# Mutating a nanobody against the WIF domain of RYK

On the WIF domain of human tyrosine-protein kinase RYK, this nanobody covered a patch of beta strands and neighboring loops, where exposed backbone lay among polar and greasy side chains.

Target sequence: LYLSEDEVRRLIGLDAELYYVRNDLISHYALSFSLLVPSETNFLHFTWHAKSKVEYKLGFQVDNVLAMDMPQVNISVQGEVPRTLSVFRVELSCTGKVDSEVMILMQLNLTVNSSKNFTVLNFKRRKMC

Starting nanobody: QLQLVESGGGLVQAGGSMRLSCAASGTILNRAMGWHRQAPGKQRELVARIYGGTTYYDDSVKGRFTISRDNTKNTVYLQMNSLKVEDTAVYYCAAALMYWPNDDADEYDYWGQGTQVTVSS

The two are predicted to dock like this:
């Protein structure tokens, strides 16, 4: 699970990939970032795949529902992580009613081999509305 | 700690209407709010949910029930129309910090004590 070079360039201005998970290792340092999303950027792109059966569940929190609609994704909010390298998109839409910086939390719960325990990944963004 | 108190339940004849209220002890503005119900001997089930401007209804109540909220009064409502005997249950108000679109009773952080709704034929 990572941000592509194009996505990192759009958000941070660096020519690099940002890995949250690589070779089954979680970067808690990368997950600690609260990345800024400029007002003109309405879509976020995440690149992912799994080498084995991994199930996922997506949840969202925004801290100002007056300024921003609930985030939308172009994939099911639960299912199996793709076995081939794939990109999913998160839409962040401002309501236009209030100008505010909106804190967004996307929570990704991952379950390996149908275990009762799951790994929680939290992605923090600050969307300018 | 958020506290939730339901009111407005009681006895009503089939085809009738009733409005339930859920008063919260604090702000509900950025919270997912839901009504669940539990009939005797059955599992608790989601009836309706509201988060921001987005609502969800179970197919069994869609078109008959309306969830709404008043953020200034920190109150959530469930307007129930065209009531059926099958709607007889204890109705619970619930609140969650996180919105989970697939919704599960385990995803709610706060619950009220419930209000009885009885629909007679």
């Amino acid at each position: 699970l990572y941000l592509s070079e194009d996505e990192v360039r759009r958000l941070i201005g660096l020519d690099a990939e940002l890995y949250y998970v690589r070779n089954d290792l979680i970067s808690h340092y990368a997950l600690s970032f609260s990345l800024l999303v400029p007002s003109e950027t309405n879509f976020l792109h995440f690149t992912w795949h799994a080498k084995s059966k991994v199930e996922y569940k997506l949840g969202f929190q925004v801290d100002n529902v007056l300024a921003m609609d609930m985030p939308q994704v172009n994939i099911s909010v639960q299912g199996e992580v793709p076995r081939t390298l794939s990109v999913f998109r998160v839409e962040l839409s401002c309501t236009g009613k209030v100008d505010s910086e909106v804190m967004i939390l996307m929570q990704l719960n991952l379950t390996v081999n149908s275990s009762k325990n799951f790994t929680v990944l939290n992605f923090k963004r600050r969307k300018m509305c | 700690q958020l506290q939730l108190v339901e009111s407005g339940g009681g006895l009503v004849q089939a085809g009738g209407s009733m409005r339930l209220s859920c008063a919260a002890s604090g702000t509900i503005l950025n919270r997912a709010m839901g009504w669940h119900r539990q009939a005797p001997g059955k599992q608790r089930e989601l009836v309706a949910r509201i988060y921001g401007g987005t609502t969800y209804y179970d197919d069994s109540v869609k078109g008959r029930f309306t969830i709404s909220r008043d953020n200034t009064k920190n109150t959530v409502y469930l307007q129930m129309n065209s009531l059926k005997v099958e709607d007889t249950a204890v109705y619970y108000c619930a609140a969650a910090l996180m919105y989970w679109p697939n919704d599960d009773a385990d995803e709610y952080d706060y619950w009220g004590q419930g209000t009885q709704v009885t629909v007679s034929s």

Every binding verdict here was computed from predicted structures, and nothing was measured. Numbering runs sequentially along each chain, without an antibody scheme.

At the start, the nanobody's CDR3 loop lay along the target strand from Lys57 to Gln61, while CDR1 and CDR2 met the loop around RYK's Val65. Each design mutated the working design, meaning the best nanobody so far.

## Leu51, Gln100, Tyr102 and Asp107

With leucine in place of Tyr51, glutamine for Trp100, tyrosine for Asn102 and aspartate for Glu107, the predicted hold loosened. Trp100 had covered RYK's Lys57, Leu58, Gly59 and Gln107, a surface glutamine may fill poorly. No reliable pose emerged to check that.

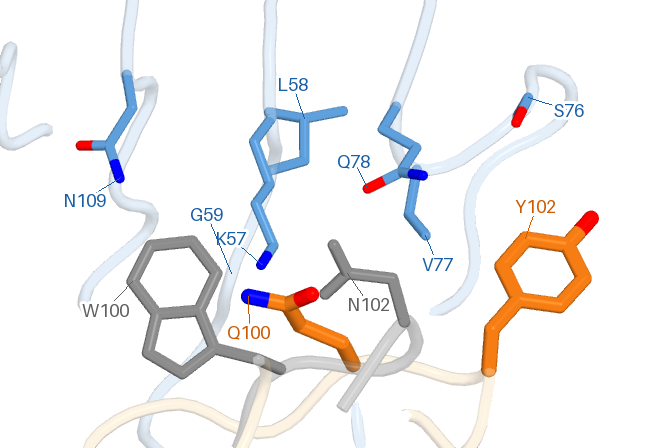
Positions 100 and 102 (old side chains gray, new orange) near target Lys57 and Gln78 (blue). In every panel, a dashed line is a polar contact in that particular model; a bond that most other predictions lack is treated as absent in the text.

## His30, Ile98, Met100 and Tyr101

Given histidine in place of Asn30, isoleucine for Met98, methionine for Trp100 and tyrosine for Pro101, expected binding diminished. The new pose was uncertain, but Asn30 had hydrogen-bonded to RYK's backbone and the other three had packed against the target, so any could be responsible.

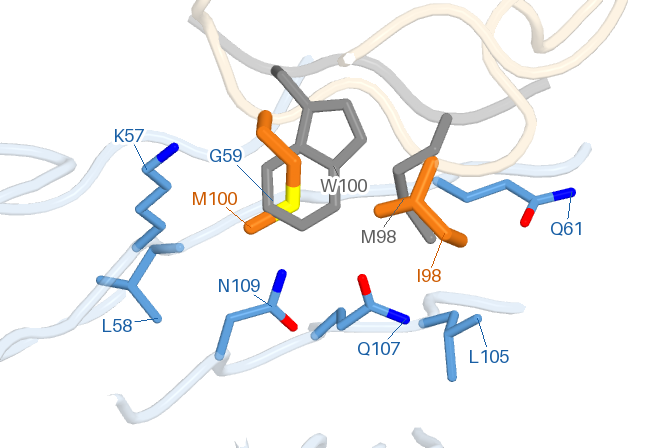
Ile98 and Met100 near target Gly59, Gln61 and Leu105.

## Arg97, Asp102, Leu105 and Asp107

With arginine in place of Leu97, aspartate for both Asn102 and Glu107, and leucine for Ala105, the nanobody was predicted to bind worse. The old residues had bonded to RYK's Gln61, Gln78 and Lys57. Without a dependable pose, the fate of those bonds was unclear.

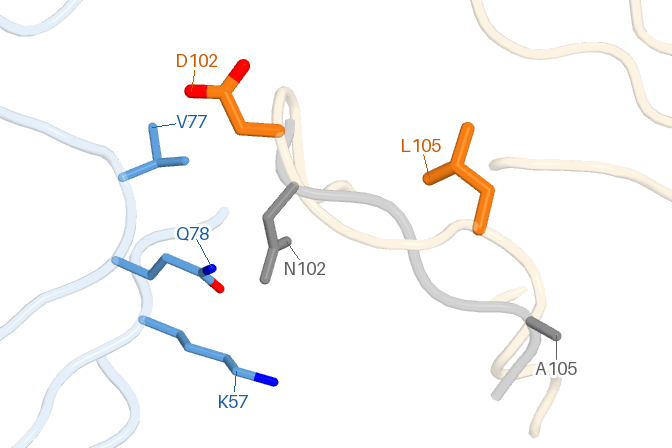
Asp102 and Leu105 with target Lys57, Val77 and Gln78.

## Pro29, Phe30, Trp51 and Asp100

Swapping in proline for Leu29, phenylalanine for Asn30, tryptophan for Tyr51 and aspartate for Trp100 impaired modelled binding. Disturbing all three loops may have cost the grip on both RYK's Val65 and its strand, though the placement was unreliable. The starting nanobody remained the working design.

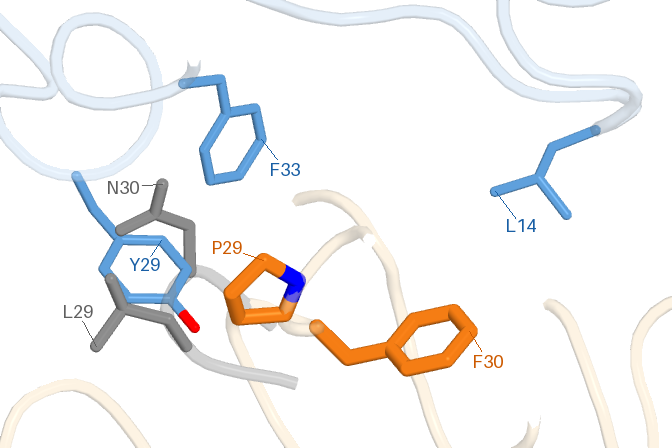
Pro29 and Phe30 with target Leu14, Tyr29 and Phe33, the old binder overlaid on the new pose.

## Ile51, Phe99, Phe100 and Asp107

With isoleucine in place of Tyr51, phenylalanine for both Tyr99 and Trp100, and aspartate for Glu107, the predicted hold tightened. This became the working design.

Ile51 still touched RYK's Met70 but gave up Val65 and the hydrogen bond to Val62. Phe99 kept its backbone pairing with target Phe60, Phe100 still covered Lys57 through Gly59, and Asp107 preserved the salt bridge to Lys57. Smaller side chains apparently sufficed, although these contacts did not explain the gain.

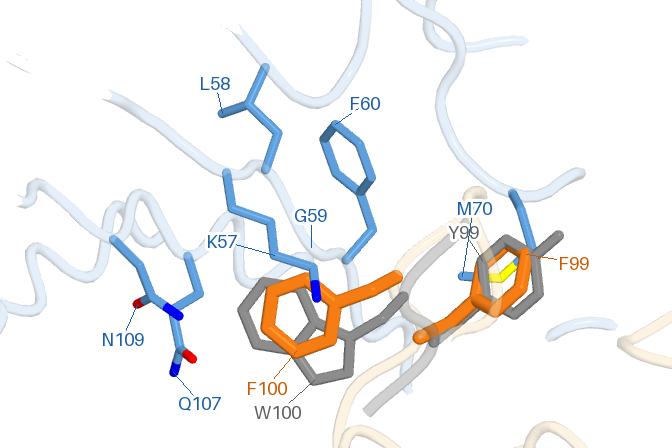
Phe99 and Phe100 with target Lys57 through Phe60 and Met70.

## Tyr104

Given tyrosine in place of Asp104, expected binding fell sharply. In the working design, Asp104 formed another salt bridge to RYK's Lys57. A neutral, bulky ring could not replace that bond and may have fitted poorly, but no trustworthy pose showed what mattered.

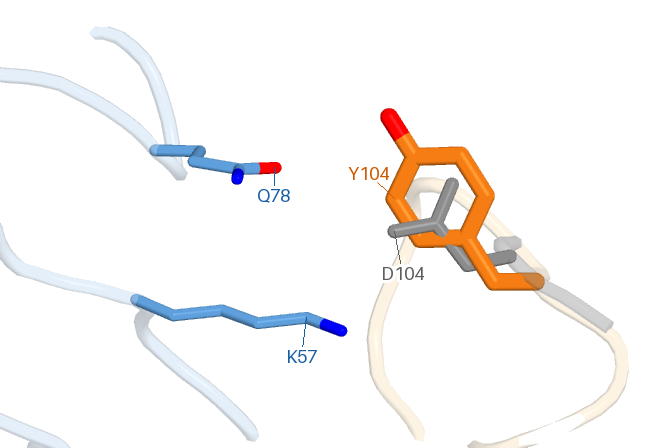
Tyr104 with target Lys57 and Gln78.

## Asp102

With aspartate in place of Asn102, the nanobody was predicted to bind about the same. A hydrogen bond to RYK's Gln78 gave way to a salt bridge with Lys57, seemingly an even trade. The mutation was not kept.

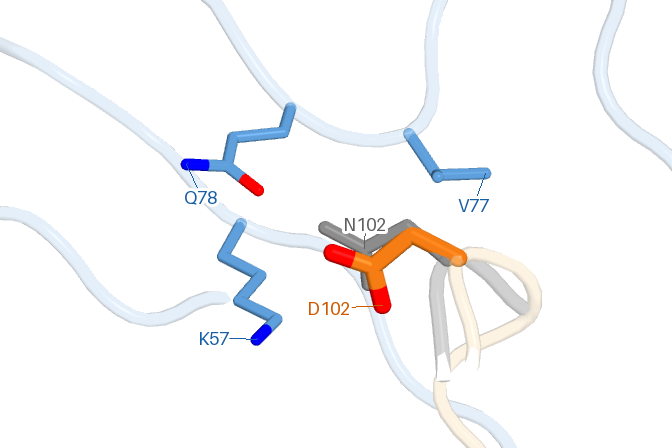
Asp102 with target Lys57, Val77 and Gln78.

## Ser53

Swapped into the working design, serine in place of Gly53 left modelled binding essentially unaltered. Neither residue made lasting contact with RYK from this CDR2 position, and glycine stayed.

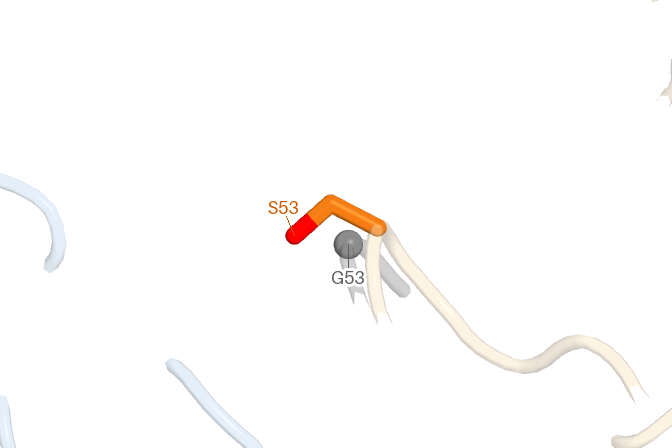
Ser53, with no target residue near enough to draw.

## Asn32, Leu51, Asp102 and Arg104

With asparagine in place of Ala32, leucine for Ile51, aspartate for Asn102 and arginine for Asp104, the predicted hold loosened greatly. Contacts with RYK's Met70, Gln78 and Lys57 were all at stake, and the pose was unresolved. Asp102 had been harmless alone, pointing to the other mutations or their combination.

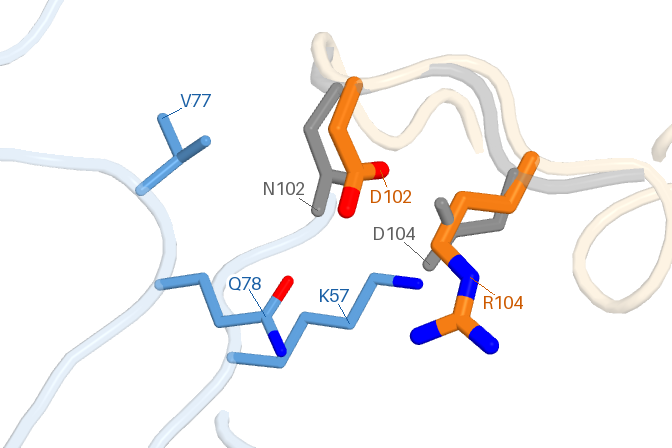
Asp102 and Arg104 with target Lys57, Val77 and Gln78.

## Asn32, Lys56, Arg104 and Leu105

Given asparagine in place of Ala32, lysine for Tyr56, arginine for Asp104 and leucine for Ala105, expected binding improved greatly. All four were carried forward.

The contacts offered no explanation. Arg104 only grazed RYK's Lys57 and Gln78, the other three made no steady contact, and the nanobody's Asn102 lost its hydrogen bond to Gln78. The Asp104 salt bridge was evidently dispensable here. Since Asn32 and Arg104 also appeared in the previous design, the accompanying mutations seem to have decided between the two outcomes.

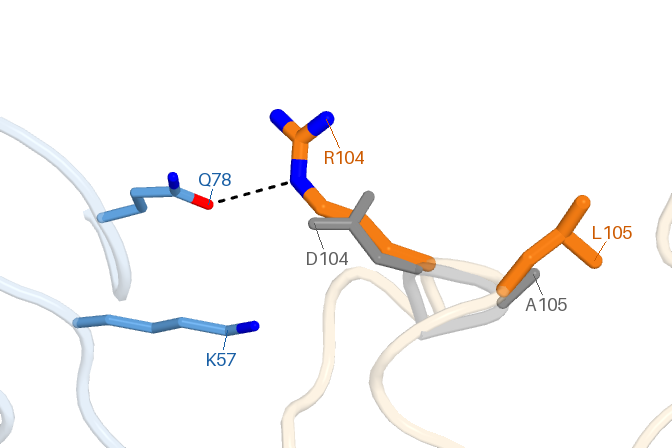
Arg104 and Leu105 with target Lys57 and Gln78.

## Lys100

With lysine in place of Phe100, the nanobody was predicted to bind far worse. The ring had rested on RYK's Lys57, Leu58 and Gly59, where glycine leaves room for a flat group to approach the backbone. Lysine lacks that face and might be repelled by Lys57, though its pose was uncertain.

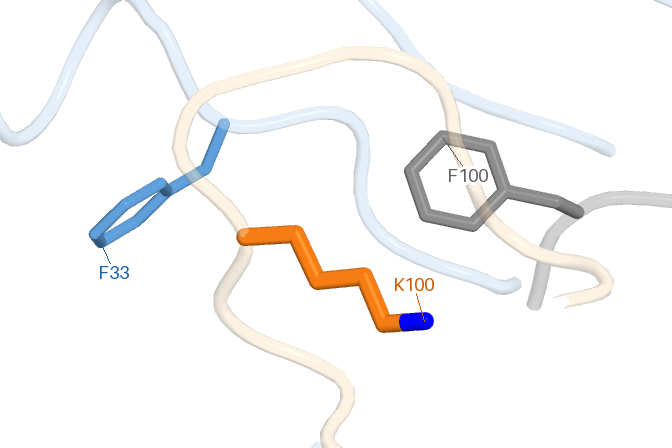
Lys100 with target Phe33, the old binder overlaid on the new pose.

## His52, Gln97, Ala100 and Asn104

Swapping in histidine for Gly52, glutamine for Leu97, alanine for Phe100 and asparagine for Arg104 severely impaired modelled binding. Alanine's methyl group could hardly replace a ring on the target strand, but four mutations and no settled pose left the blame unassigned.

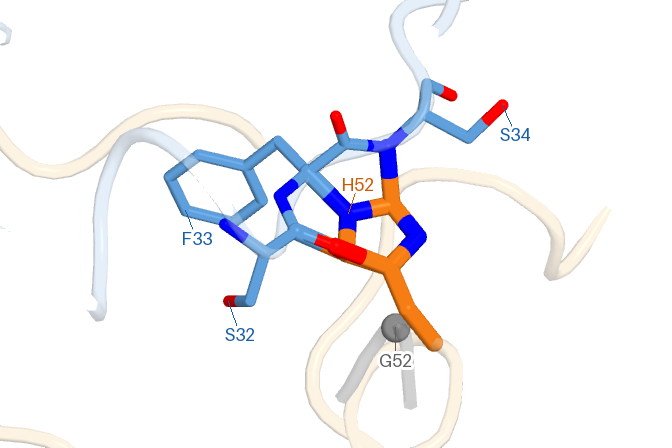
His52 with target Ser32, Phe33 and Ser34, the old binder overlaid on the new pose.

## Thr102

With threonine in place of Asn102, the predicted hold loosened greatly. Asn102 had only brushed RYK's Val77 and Gln78, too little to explain this. Threonine branches close to the backbone and perhaps distorted CDR3, but there was no reliable pose to inspect.

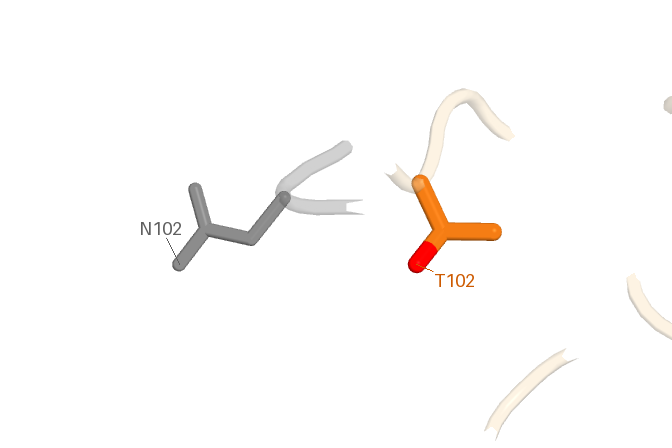
Thr102, the old binder overlaid on the new pose, with no target residue near enough to draw.

## Asn97

Given asparagine in place of Leu97, expected binding diminished. The backbone at 97 still hydrogen-bonded to RYK's Gln61, and the nanobody's Asn102 even regained its bond to Gln78, so the contacts did not account for the loss.

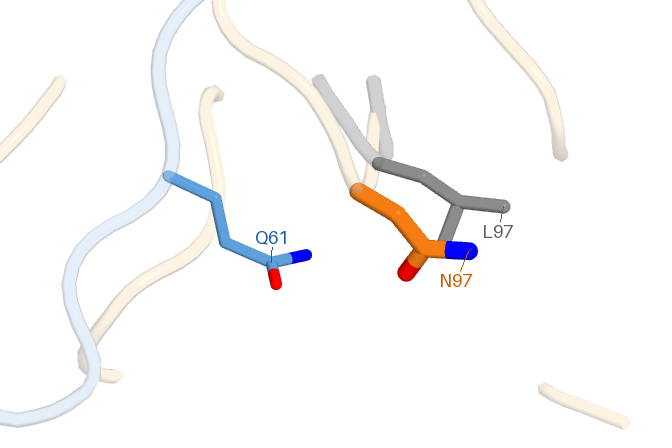
Asn97 beside target Gln61.

## Glu97

With glutamate in place of Leu97, the nanobody was predicted to bind better, and the mutation joined the working design. Leucine, asparagine and glutamate all made the same backbone bond to RYK's Gln61. The advantage may therefore have come from longer-range charge effects or loop shape.

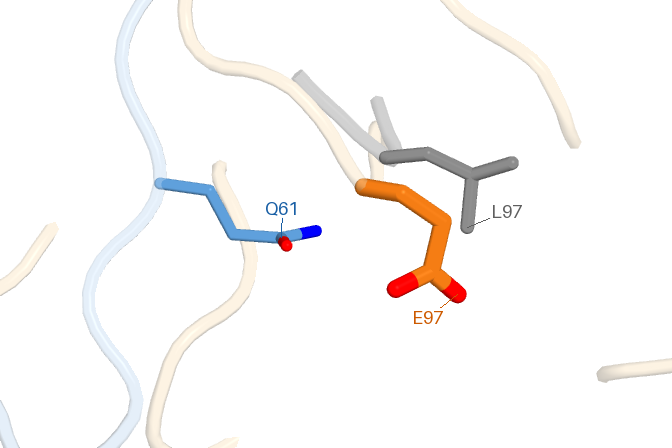
Glu97 beside target Gln61.

## Ser52, Ile98, Trp99 and Gly102

Swapping in serine for Gly52, isoleucine for Met98, tryptophan for Phe99 and glycine for Asn102 badly impaired modelled binding. Flexible Met98 had reached across RYK's Gly59, Phe60, Gln61, Leu105 and Gln107. Branched isoleucine may fit there less well, but it was never tested alone and this pose was doubtful.

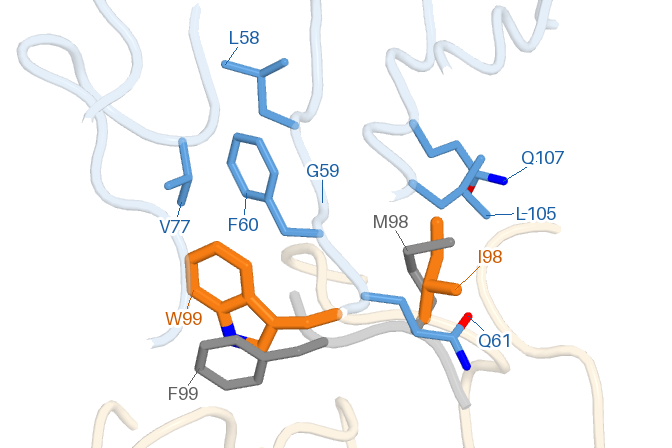
Ile98 and Trp99 with target Gly59, Phe60, Gln61 and Leu105.

## Phe30

With phenylalanine in place of Asn30, the predicted hold loosened greatly. Asparagine's amide had hydrogen-bonded to the backbone of RYK's Asp63 and Val65. The ring, unable to do that, lay against Gln61 instead, and the nanobody's Leu29 lost contact with target Val65 and Leu66. Asn30 thus appeared to anchor CDR1.

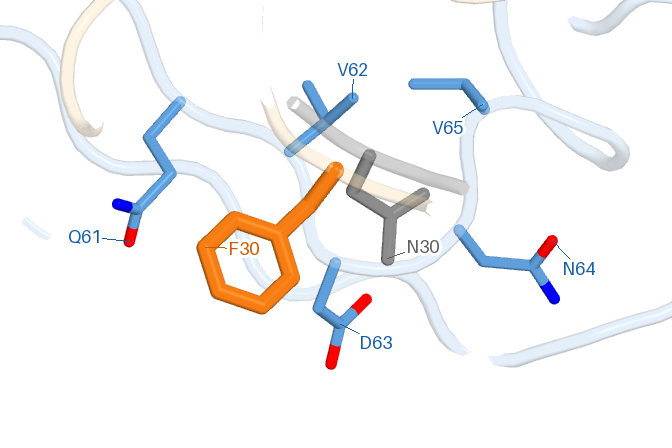
Phe30 with target Gln61 through Val65.

## Ser54, Tyr99, Trp100 and Asp102

Given serine in place of Thr54, tyrosine for Phe99, tryptophan for Phe100 and aspartate for Asn102, expected binding diminished. Trp100 additionally reached RYK's Gln107 and Asn109, Asp102 paired with Lys57, and Pro101 met Phe60, while Asn30 stopped packing against Val65. The added CDR3 contacts may have come at CDR1's expense.

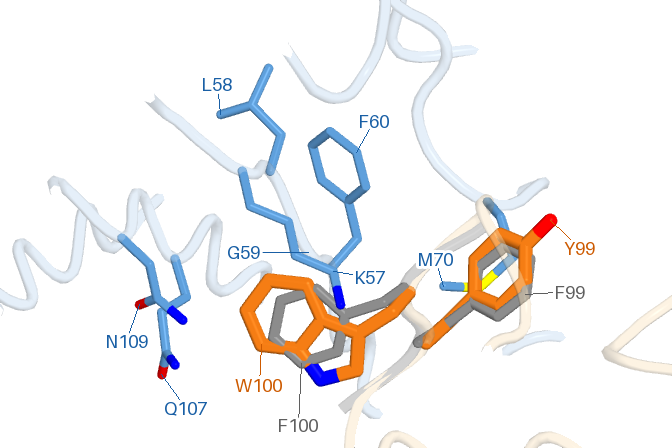
Tyr99 and Trp100 with target Phe60, Met70, Gln107 and Asn109.

## Arg51, Tyr99, Val100 and Asp102

With arginine in place of Ile51, tyrosine for Phe99, valine for Phe100 and aspartate for Asn102, the nanobody was predicted to bind far worse. Placing a charge by RYK's greasy Met70 and removing the ring over Gly59 were both plausible causes, though no firm pose emerged.

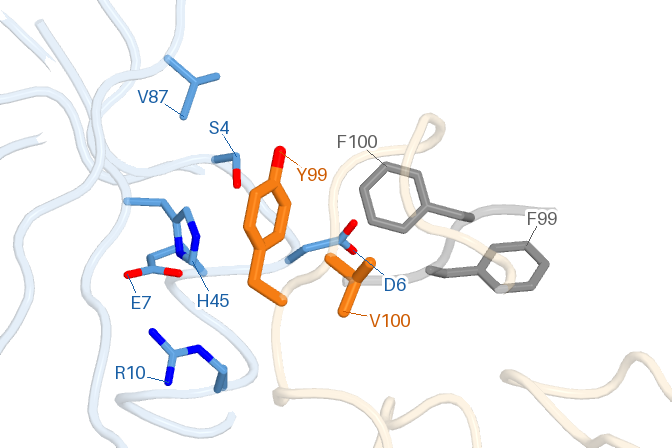
Tyr99 and Val100 with target Glu7, Arg10 and His45, the old binder overlaid on the new pose.

## The final nanobody

The best design was the one that introduced Glu97, on top of Asn32, Ile51, Lys56, Phe99, Phe100, Arg104, Leu105 and Asp107. Its predicted binding was far better than the starting nanobody's, with moderate confidence in the interface.

Final sequence: QLQLVESGGGLVQAGGSMRLSCAASGTILNRNMGWHRQAPGKQRELVARIIGGTTKYDDSVKGRFTISRDNTKNTVYLQMNSLKVEDTAVYYCAAAEMFFPNDRLDDYDYWGQGTQVTVSS

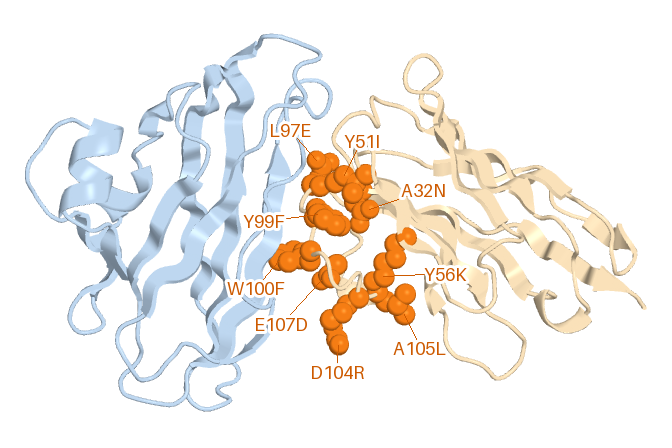
The final complex, with RYK pale blue, the nanobody pale orange and mutated side chains as orange spheres.

## What RYK wants from a binder

The predictions favored a CDR3 laid along the target strand: glutamate at 97 beside Gln61, methionine at 98 reaching toward Leu105, an aromatic at 99 pairing its backbone with Phe60, and a flat ring at 100 over Lys57 through Gly59. The best design used phenylalanine at both aromatic positions, an acid at 107 for RYK's Lys57, and a hydrophobic residue at 51 against Met70. In CDR1, the predictions favored Asn30's small amide bonded to the target loop's backbone, with Leu29 packed alongside.

They disfavored lysine at 100, phenylalanine at 30, asparagine at 97, threonine at 102 and tyrosine at 104, and every design without an aromatic at 100 lost ground. Charge matching alone was a poor guide, since the best design left Arg104 close to RYK's like-charged Lys57.